Mutating a nanobody against a bacterial leucine-rich repeat protein

The target, a disease resistance R13L4/SHOC-2-like LRR domain-containing protein from Flavobacteriaceae, or possibly one domain of it: MRLLTFITALSITATATFAQVSQEEKDALTDLYITTNGENWVHTWDLNEPVKTWHGITVKDNNVVEINLLFNNLNGEIPTSVGNLEHLEKLELSFNKLSGEIPTTVGNLEDLKVFAVNGNQLEGVIPSSFGQLSNLEQLHLSSNSLEGTIPVAIGNLENLEVLNLFDNNLGGTIPYALVGSESLKKLVIAENEITNTEAFAEVLLFEKDVDNPAFKNPGTFAPAKTVIATETSDDEN

The starting binder, a nanobody: QVQLVESGGGLVQAEGSLRLSCLVSGDIFDFLVAGWYRQAPGKQREFVARITGQGRIRYADSVRGRFTISKDNSKKTLYLQMGSLQPEDTAVYYCRLGFYIEYWGQGTQVTVSS

The predicted pose of the binder on its target:
């Protein structure tokens, strides 16, 4: 008589933990789904399926390493639990309807190389916690309603190659530490109220370069040695 | 899927005016930089004007004071009001949407006769 057969059926609960993403990471992705109206996305998730099958999710060694939800009709706020995706290398949420603030918990994403939220309705400040992202190579925040200044802590990002802040409500000055950056190749600050651009002439793109139809988009990862110069006219009406 | 359709081109006398329209399909129009470019025969495509998602406007020096860019988010339409047209404004005019990822229309012909 095999009471063990019933126990081996209960031991199949161990297969639920077999070769899958942690519950903490799954909960963070589920929060993103919920807070951004996931049932109405262009490409939605079936939350009953393994995370590795979800649209835009890349899993490596049972860790979520990439989220790519470009043009997916995300409508709502980025949840603070996004910071629980400790192995995340790329977060691409550009061209959605994201609102509210960038959560300060993004600073917990120590492996993050690319953060892209271009073309949303994000507001508030750039979190100074981005300065904790020692592996960050590209920061794309263009075409939002971000305000305040560029945090001084951004100047500590030794691997930062692209800082794209085009078309926001930012003011103040570029952090001086960025002048000596050996990694910075592209600084896009046009269509803001930022000053002190003279110290960055070699890495700034001029307005003509941005508007030139032969110019490569900064977000296409094409290597570029020029950056955008600040546009100065409030009176172009 | 995003499609851009220009209209309003045609033949006009020097010093005349035209209004170009660019109708955008899709929900992304409101946030993106939108602009007009032109290409005369045998020349490279050049910038004319743009308006950002925040409403900031820039013109090429050659059209400043003669052309006016605007948009209507409710109609998903970009406009270019062209006044004081000269023969050198003769070109195919293209609308562009986006900066990070970009979309182009098929173009509309503007011909300014002397």
């Amino acid at each position: 008589m095999r009471l063990l057969t019933f126990i081996t059926a209960l031991s199949i609960t161990a297969t639920a933990t077999f070769a899958q993403v942690s519950q903490e990471e799954k909960d963070a992705l589920t929060d993103l789904y919920i807070t951004t109206n996931g049932e109405n996305w262009v490409h939605t998730w079936d939350l009953n399926e393994p995370v590795k099958t979800w649209h835009g999710i890349t899993v490596k060694d049972n860790n979520v390493v990439e989220i790519n939800l470009l043009f997916n009709n995300l409508n709502g706020e980025i949840p603070t639990s996004v910071g629980n995706l400790e192995h995340l290398e790329k977060l691409e949420l550009s061209f959605n309807k994201l609102s509210g603030e960038i959560p300060t918990t993004v600073g917990n994403l120590e492996d993050l190389k690319v953060f892209a939220v271009n073309g949303n309705q994000l507001e508030g400040v750039i979190p100074s916690s981005f300065g904790q992202l020692s592996n960050l190579e590209q920061l794309h925040l263009s075409s939002n309603s971000l305000e305040g200044t560029i945090p001084v802590a951004i100047g500590n990002l030794e691997n930062l190659e692209v800082l794209n802040l085009f078309d926001n409500n930012l003011g103040g000055t570029i952090p001086y530490a960025l002048v000596g950056s050996e990694s910075l190749k592209k600084l896009v600050i046009a269509e803001n109220e930022i000053t002190n651009t003279e110290a960055f002439a070699e890495v700034l793109l001029f307005e003509k370069d941005v508007d030139n139809p032969a110019f490569k988009n900064p977000g296409t990862f094409a290597p570029a040695k020029t950056v955008i110069a600040t546009e100065t006219s409030d009176d172009e009406n | 899927q995003v499609q851009l359709v220009e209209s309003g081109g045609g033949l006009v006398q020097a010093e005349g005016s035209l209004r170009l329209s660019c109708l955008v399909s899709g929900d992304i129009f409101d946030f993106l930089v939108a602009g007009w470019y032109r290409q005369a025969p045998g020349k490279q495509r050049e910038f004319v004007a743009r308006i950002t998602g925040q409403g900031r406007i820039r013109y090429a020096d050659s059209v400043r004071g003669r052309f006016t860019i605007s948009k209507d988010n409710s109609k998903k339409t970009l406009y270019l009001q062209m006044g004081s047209l000269q023969p050198e404004d003769t070109a195919v005019y293209y609308c562009r949407l986006g900066f990070y990822i970009e979309y182009w229309g098929q173009g509309t012909q503007v011909t300014v006769s002397s």

The site combines exposed aromatic rings (target Phe71, Phe95 and Phe166), a polar stretch around Ser143 and Asn144, and the acidic Asp167, Glu191 and Asp211. The binder's CDR1 and CDR3 loops cover the rings, while CDR2 faces the acids. Numbering is sequential along each chain rather than by an antibody scheme. Every structure and every outcome here is computed, not measured.

The first trial mutates phenylalanine 31 to methionine in CDR1, where the ring lies against target Gly119 and Gln121. The complex is predicted to be tighter than with the starting design, making this the running best. Met31 touches target Gly119 and Asn144, and its backbone hydrogen-bonds to Ser143. A flexible chain may settle onto this polar surface more easily than a ring.

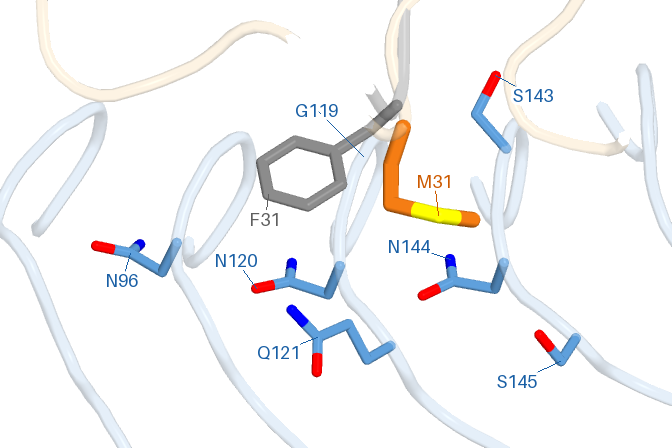
Phenylalanine 31 to methionine near target Gly119, Ser143 and Asn144, with the old side chain gray, the new one orange and target residues blue. Here and below, any dashes link polar atoms that lie close in one sampled model; the discussion ignores those that don't recur across predictions.

Next comes arginine 56 to serine in CDR2. The arginine forms a salt bridge with target Asp167 and hydrogen bonds to Asn168, Asn169 and Glu191. The variant is predicted to underperform the running best. Ser56 keeps only a hydrogen bond to Glu191, probably because it lacks the reach and charge to serve several partners.

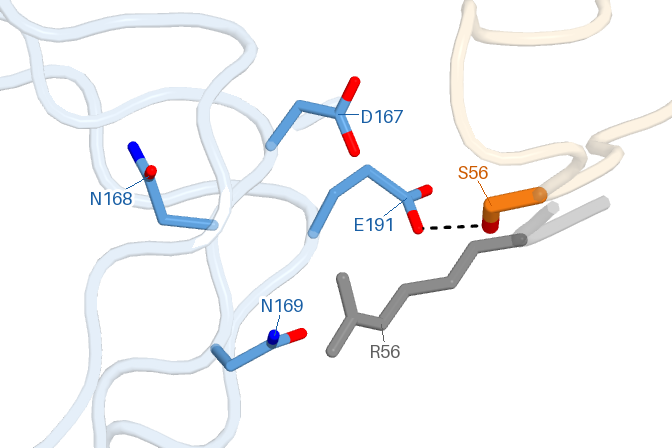
Arginine 56 to serine, with target Asp167, Asn168, Asn169 and Glu191.

Glycine 53, also in CDR2, hydrogen-bonds through its backbone to target Asp167. Mutate it to proline and the expected binding is far stronger, so the mutation stays. Pro53 gives up that bond and rests against target Ser143, while binder Leu32 reaches target Phe71 in a shifted pose. Proline restricts the backbone and may hold the loop in a favorable shape.

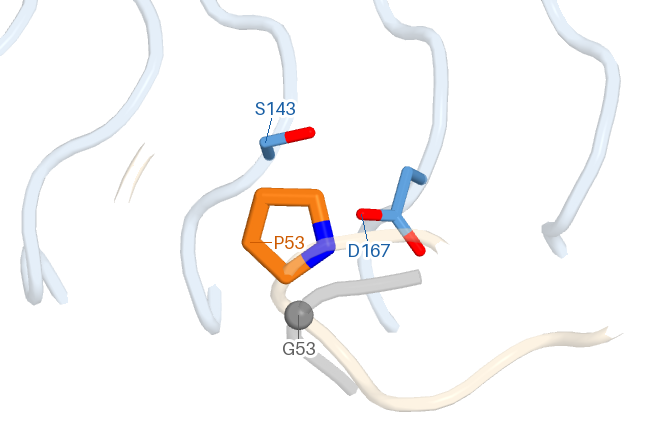
Glycine 53 to proline, with target Ser143 and Asp167.

Arginine 50 in CDR2 forms salt bridges with target Glu191 and Asp211. With arginine 50 to methionine, the modelled complex is looser than with the running best. The binder docks differently, with Met50 against target Phe166 and Glu191. Methionine supplies length but no charge, which likely matters beside these acids.

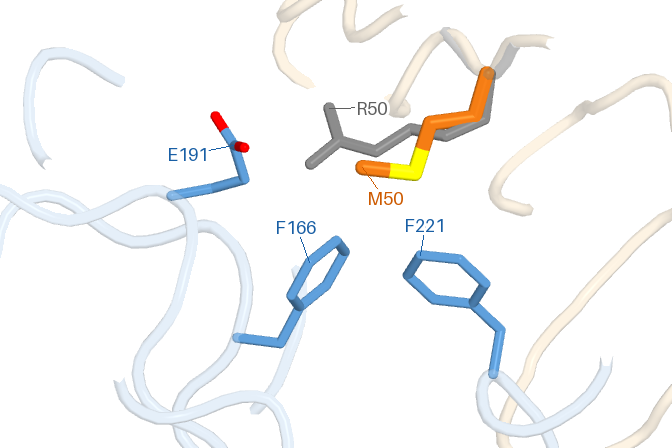
Arginine 50 to methionine near target Phe166 and Glu191, with the old binder overlaid on the new pose.

The same salt-bridging residue is tested with arginine 50 to proline. This variant is predicted to fall far short of the running best. No reliable docking emerges, so there are no contacts to interpret, though proline removes the charge and may distort the backbone.

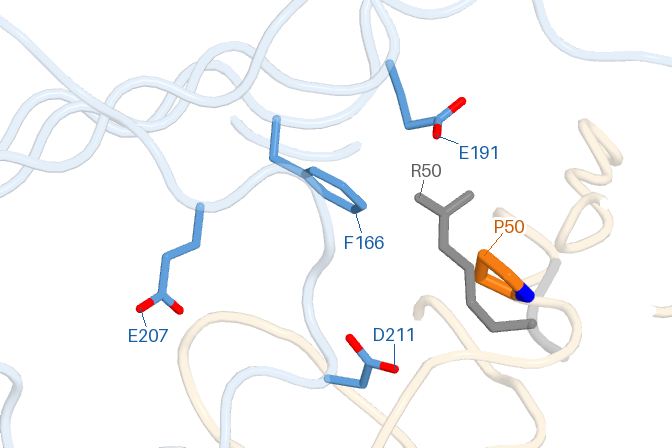
Arginine 50 to proline, with target Phe166, Glu191 and Asp211.

Arginine 58 in CDR2 touches target Glu207 and Lys208 and pairs with Asp211. Mutate it to glutamine and the computed binding stays about the same, leaving the running best in place. Gln58 only grazes target Glu191, while binder Val33 and Arg50 gain contact with target Phe166. The lost salt bridge may be dispensable, or offset by these gains.

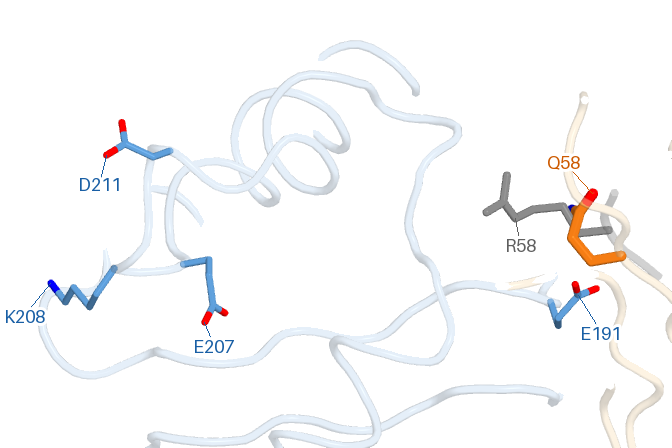
Arginine 58 to glutamine, with target Glu191, Glu207, Lys208 and Asp211.

Threonine 52 in CDR2 sits against target Phe166 and hydrogen-bonds to Asp167. With threonine 52 to isoleucine, the predicted complex is much looser. Ile52 hardly reaches Asp167, and binder residues 53 and 54 lose contacts too. A small side chain with a hydroxyl seems to anchor this loop.

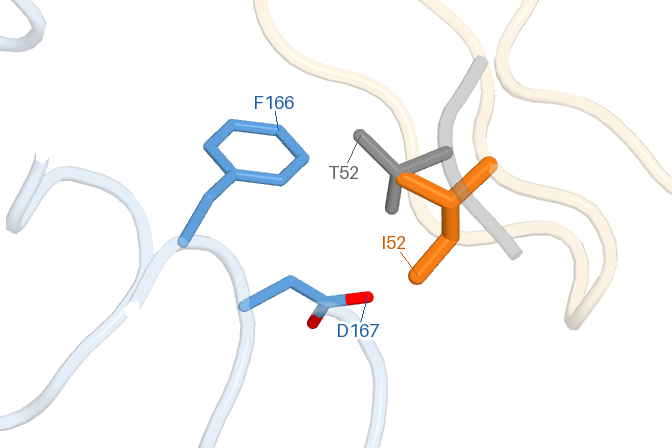
Threonine 52 to isoleucine, with target Phe166 and Asp167.

The next trial combines methionine 31 to tryptophan with proline 53 to leucine. Met31 by now touches target Phe71, Phe95 and Asn96, and Pro53 touches Ser143. The pair is predicted to perform far below the running best. Both replacements keep those partners and Trp31 adds target Lys97, so the local contacts do not explain the loss, and this trial alone cannot divide the blame.

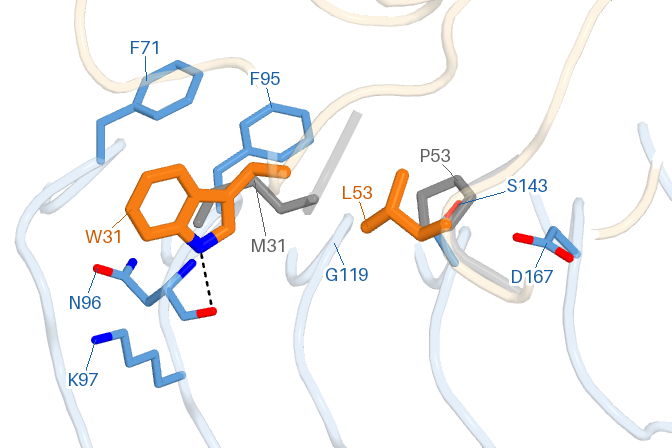
Methionine 31 to tryptophan and proline 53 to leucine, with target Phe71, Phe95, Lys97 and Ser143.

Proline 53 to leucine is then tried alone, at the same contact with target Ser143. The expected binding is weaker than that of the running best. Leu53 still touches Ser143, suggesting that proline's value lies in its shape or rigidity. The double mutant fares worse still, so Trp31 probably adds a penalty there.

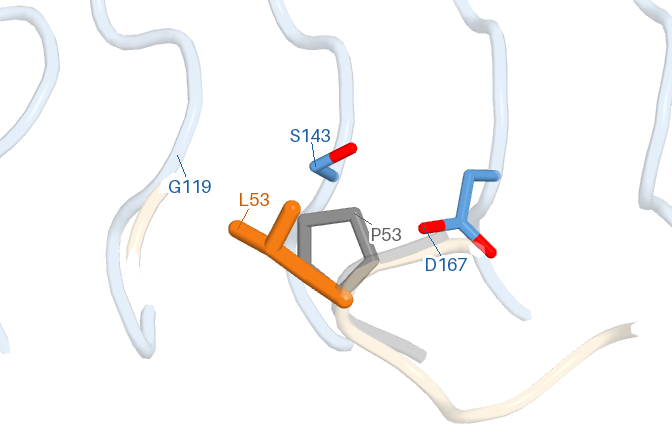
Proline 53 to leucine, with target Gly119, Ser143 and Asp167.

Arginine 56 to phenylalanine revisits the residue that links target Asp167, Asn168, Asn169 and Glu191. The complex is predicted to be far looser, and no trustworthy pose is found. Like serine, phenylalanine has no positive charge, and its ring probably cannot substitute for those polar bonds.

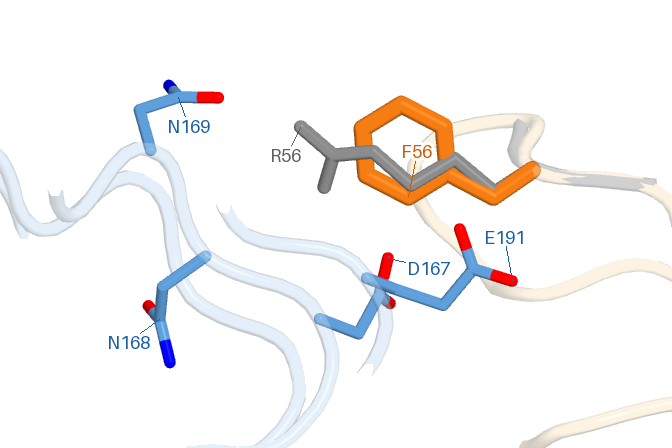
Arginine 56 to phenylalanine, overlaid on the earlier design's pose, with target Asp167, Asn168, Asn169 and Glu191.

Glutamine 54 in CDR2 hydrogen-bonds to target Asn144, Ser145 and Asp167. The variant with glutamine 54 to phenylalanine is predicted to trail the running best. Phe54 leans on target Ser143 and Asn144 without hydrogen bonds, apparently a poor exchange on such a polar surface.

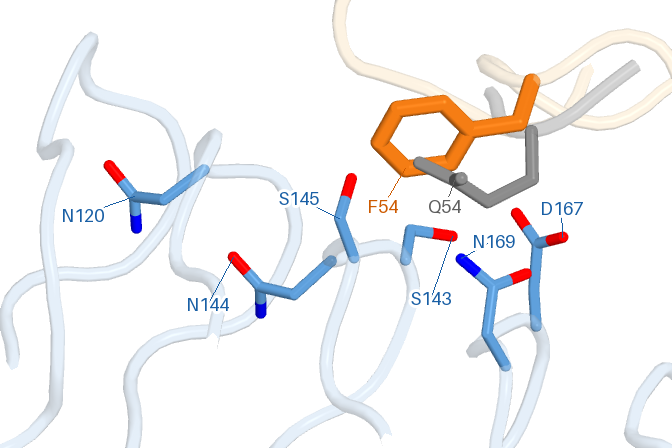
Glutamine 54 to phenylalanine, with target Ser143, Asn144, Ser145 and Asp167.

Another trial pairs glutamine 54 to asparagine with arginine 58 to lysine, altering that hydrogen-bonding residue and a partner of target Asp211. The modelled binding is stronger, and both mutations join the running best. Asn54 bonds to the backbones of target Asn144 and Asp167, while Lys58 retains the salt bridge. The shorter amide may fit more neatly, but neither mutation is tested alone, so neither can take the credit.

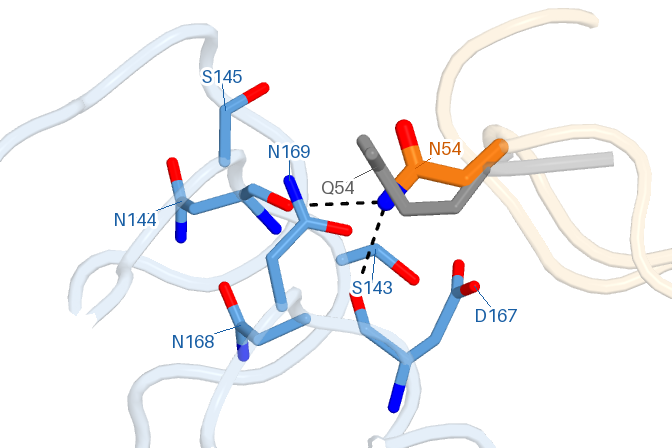
Glutamine 54 to asparagine, with target Asn144, Ser145 and Asp167.

Threonine 52 to proline returns to the residue that touches target Phe166 and bonds to Asp167. The predicted complex is much looser, with no dependable binding arrangement. As with isoleucine, the missing hydroxyl is a plausible cause, and consecutive prolines may also strain the loop.

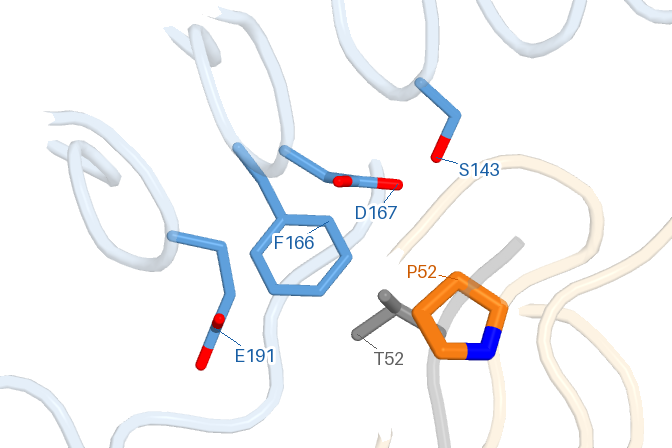
Threonine 52 to proline, with target Phe166 and Asp167.

Glycine 98 in CDR3 has no stable contact with the target. With glycine 98 to arginine, the binder is predicted to underperform the running best. Arg98 touches target Val210 and forms a salt bridge with Asp211, but binder Phe99, Tyr100 and Ile101 lose target Phe166, Asn118 and Leu70, respectively. The new bridge seems not to repay the disturbance to the loop.

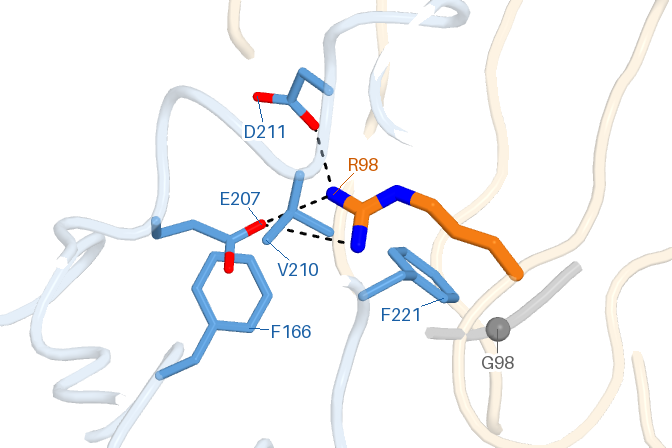
Glycine 98 to arginine, with target Phe166, Val210 and Asp211.

Leucine 32 in CDR1 rests on target Phe95. Mutate it to tyrosine and the expected binding is far weaker. Tyr32 touches both target Phe71 and Phe95, but the pose moves and binder framework residue Tyr37 loses target Asp211 and Pro213. The larger ring may push the binder out of position.

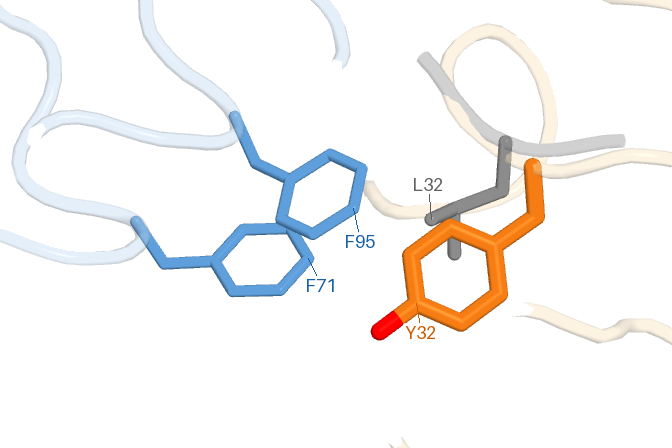
Leucine 32 to tyrosine, with target Phe71 and Phe95.

Tyrosine 103 in CDR3 now lies against target Val227, Ile228 and Ala229. With tyrosine 103 to phenylalanine, the predicted complex is tighter, and the mutation is kept. In a shifted pose, Phe103 meets target Phe71 instead. Losing the hydroxyl may make the ring a better partner for this nonpolar patch.

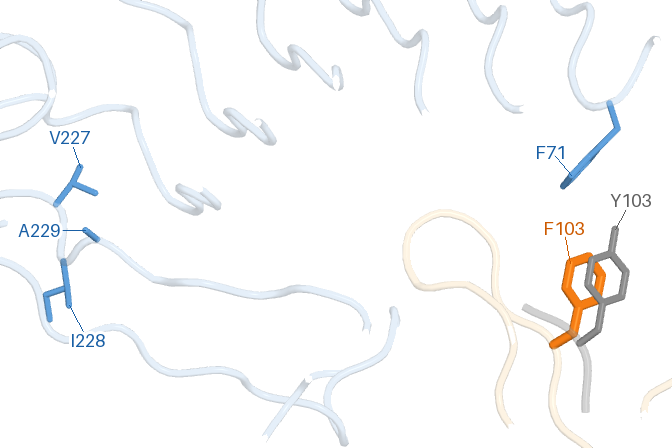
Tyrosine 103 to phenylalanine, with target Phe71, Val227, Ile228 and Ala229.

The overall best design carries Met31, Pro53, Asn54, Lys58 and Phe103. It has a confidently modelled interface and is predicted to bind far better than the start. Its sequence: QVQLVESGGGLVQAEGSLRLSCLVSGDIFDMLVAGWYRQAPGKQREFVARITPNGRIKYADSVRGRFTISKDNSKKTLYLQMGSLQPEDTAVYYCRLGFYIEFWGQGTQVTVSS

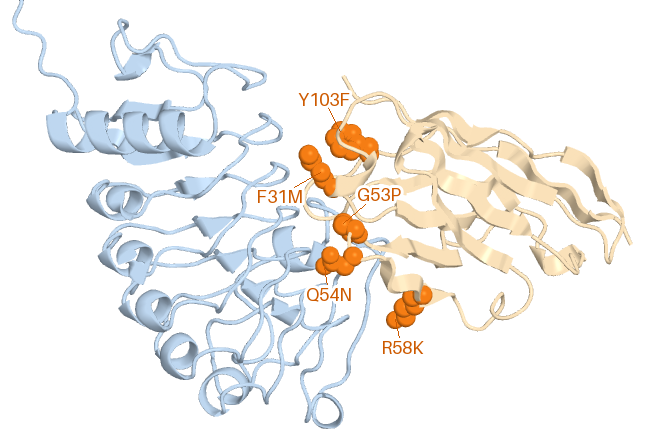
The final complex, with the target pale blue, the binder pale orange and the mutated side chains as orange spheres.

Against the target's acidic and polar patch, the predictions favor a precise CDR2: Arg50 paired with target Glu191, the hydroxyl of Thr52 and the charge of Arg56 directed at target Asp167, a rigid Pro53 beside target Ser143, and an amide at 54 for hydrogen bonds. Position 58 is more tolerant. Around target Phe71 and Phe95 they favor nonpolar binder residues, namely Met31, Leu32 and Phe103, alongside the untested Ile28, Tyr100 and Ile101. They disfavor large rings at 31 and 32, arginine at 98, and nonpolar replacements at 50, 52, 54 and 56. An added contact appears to help only when the rest of the interface can accommodate it.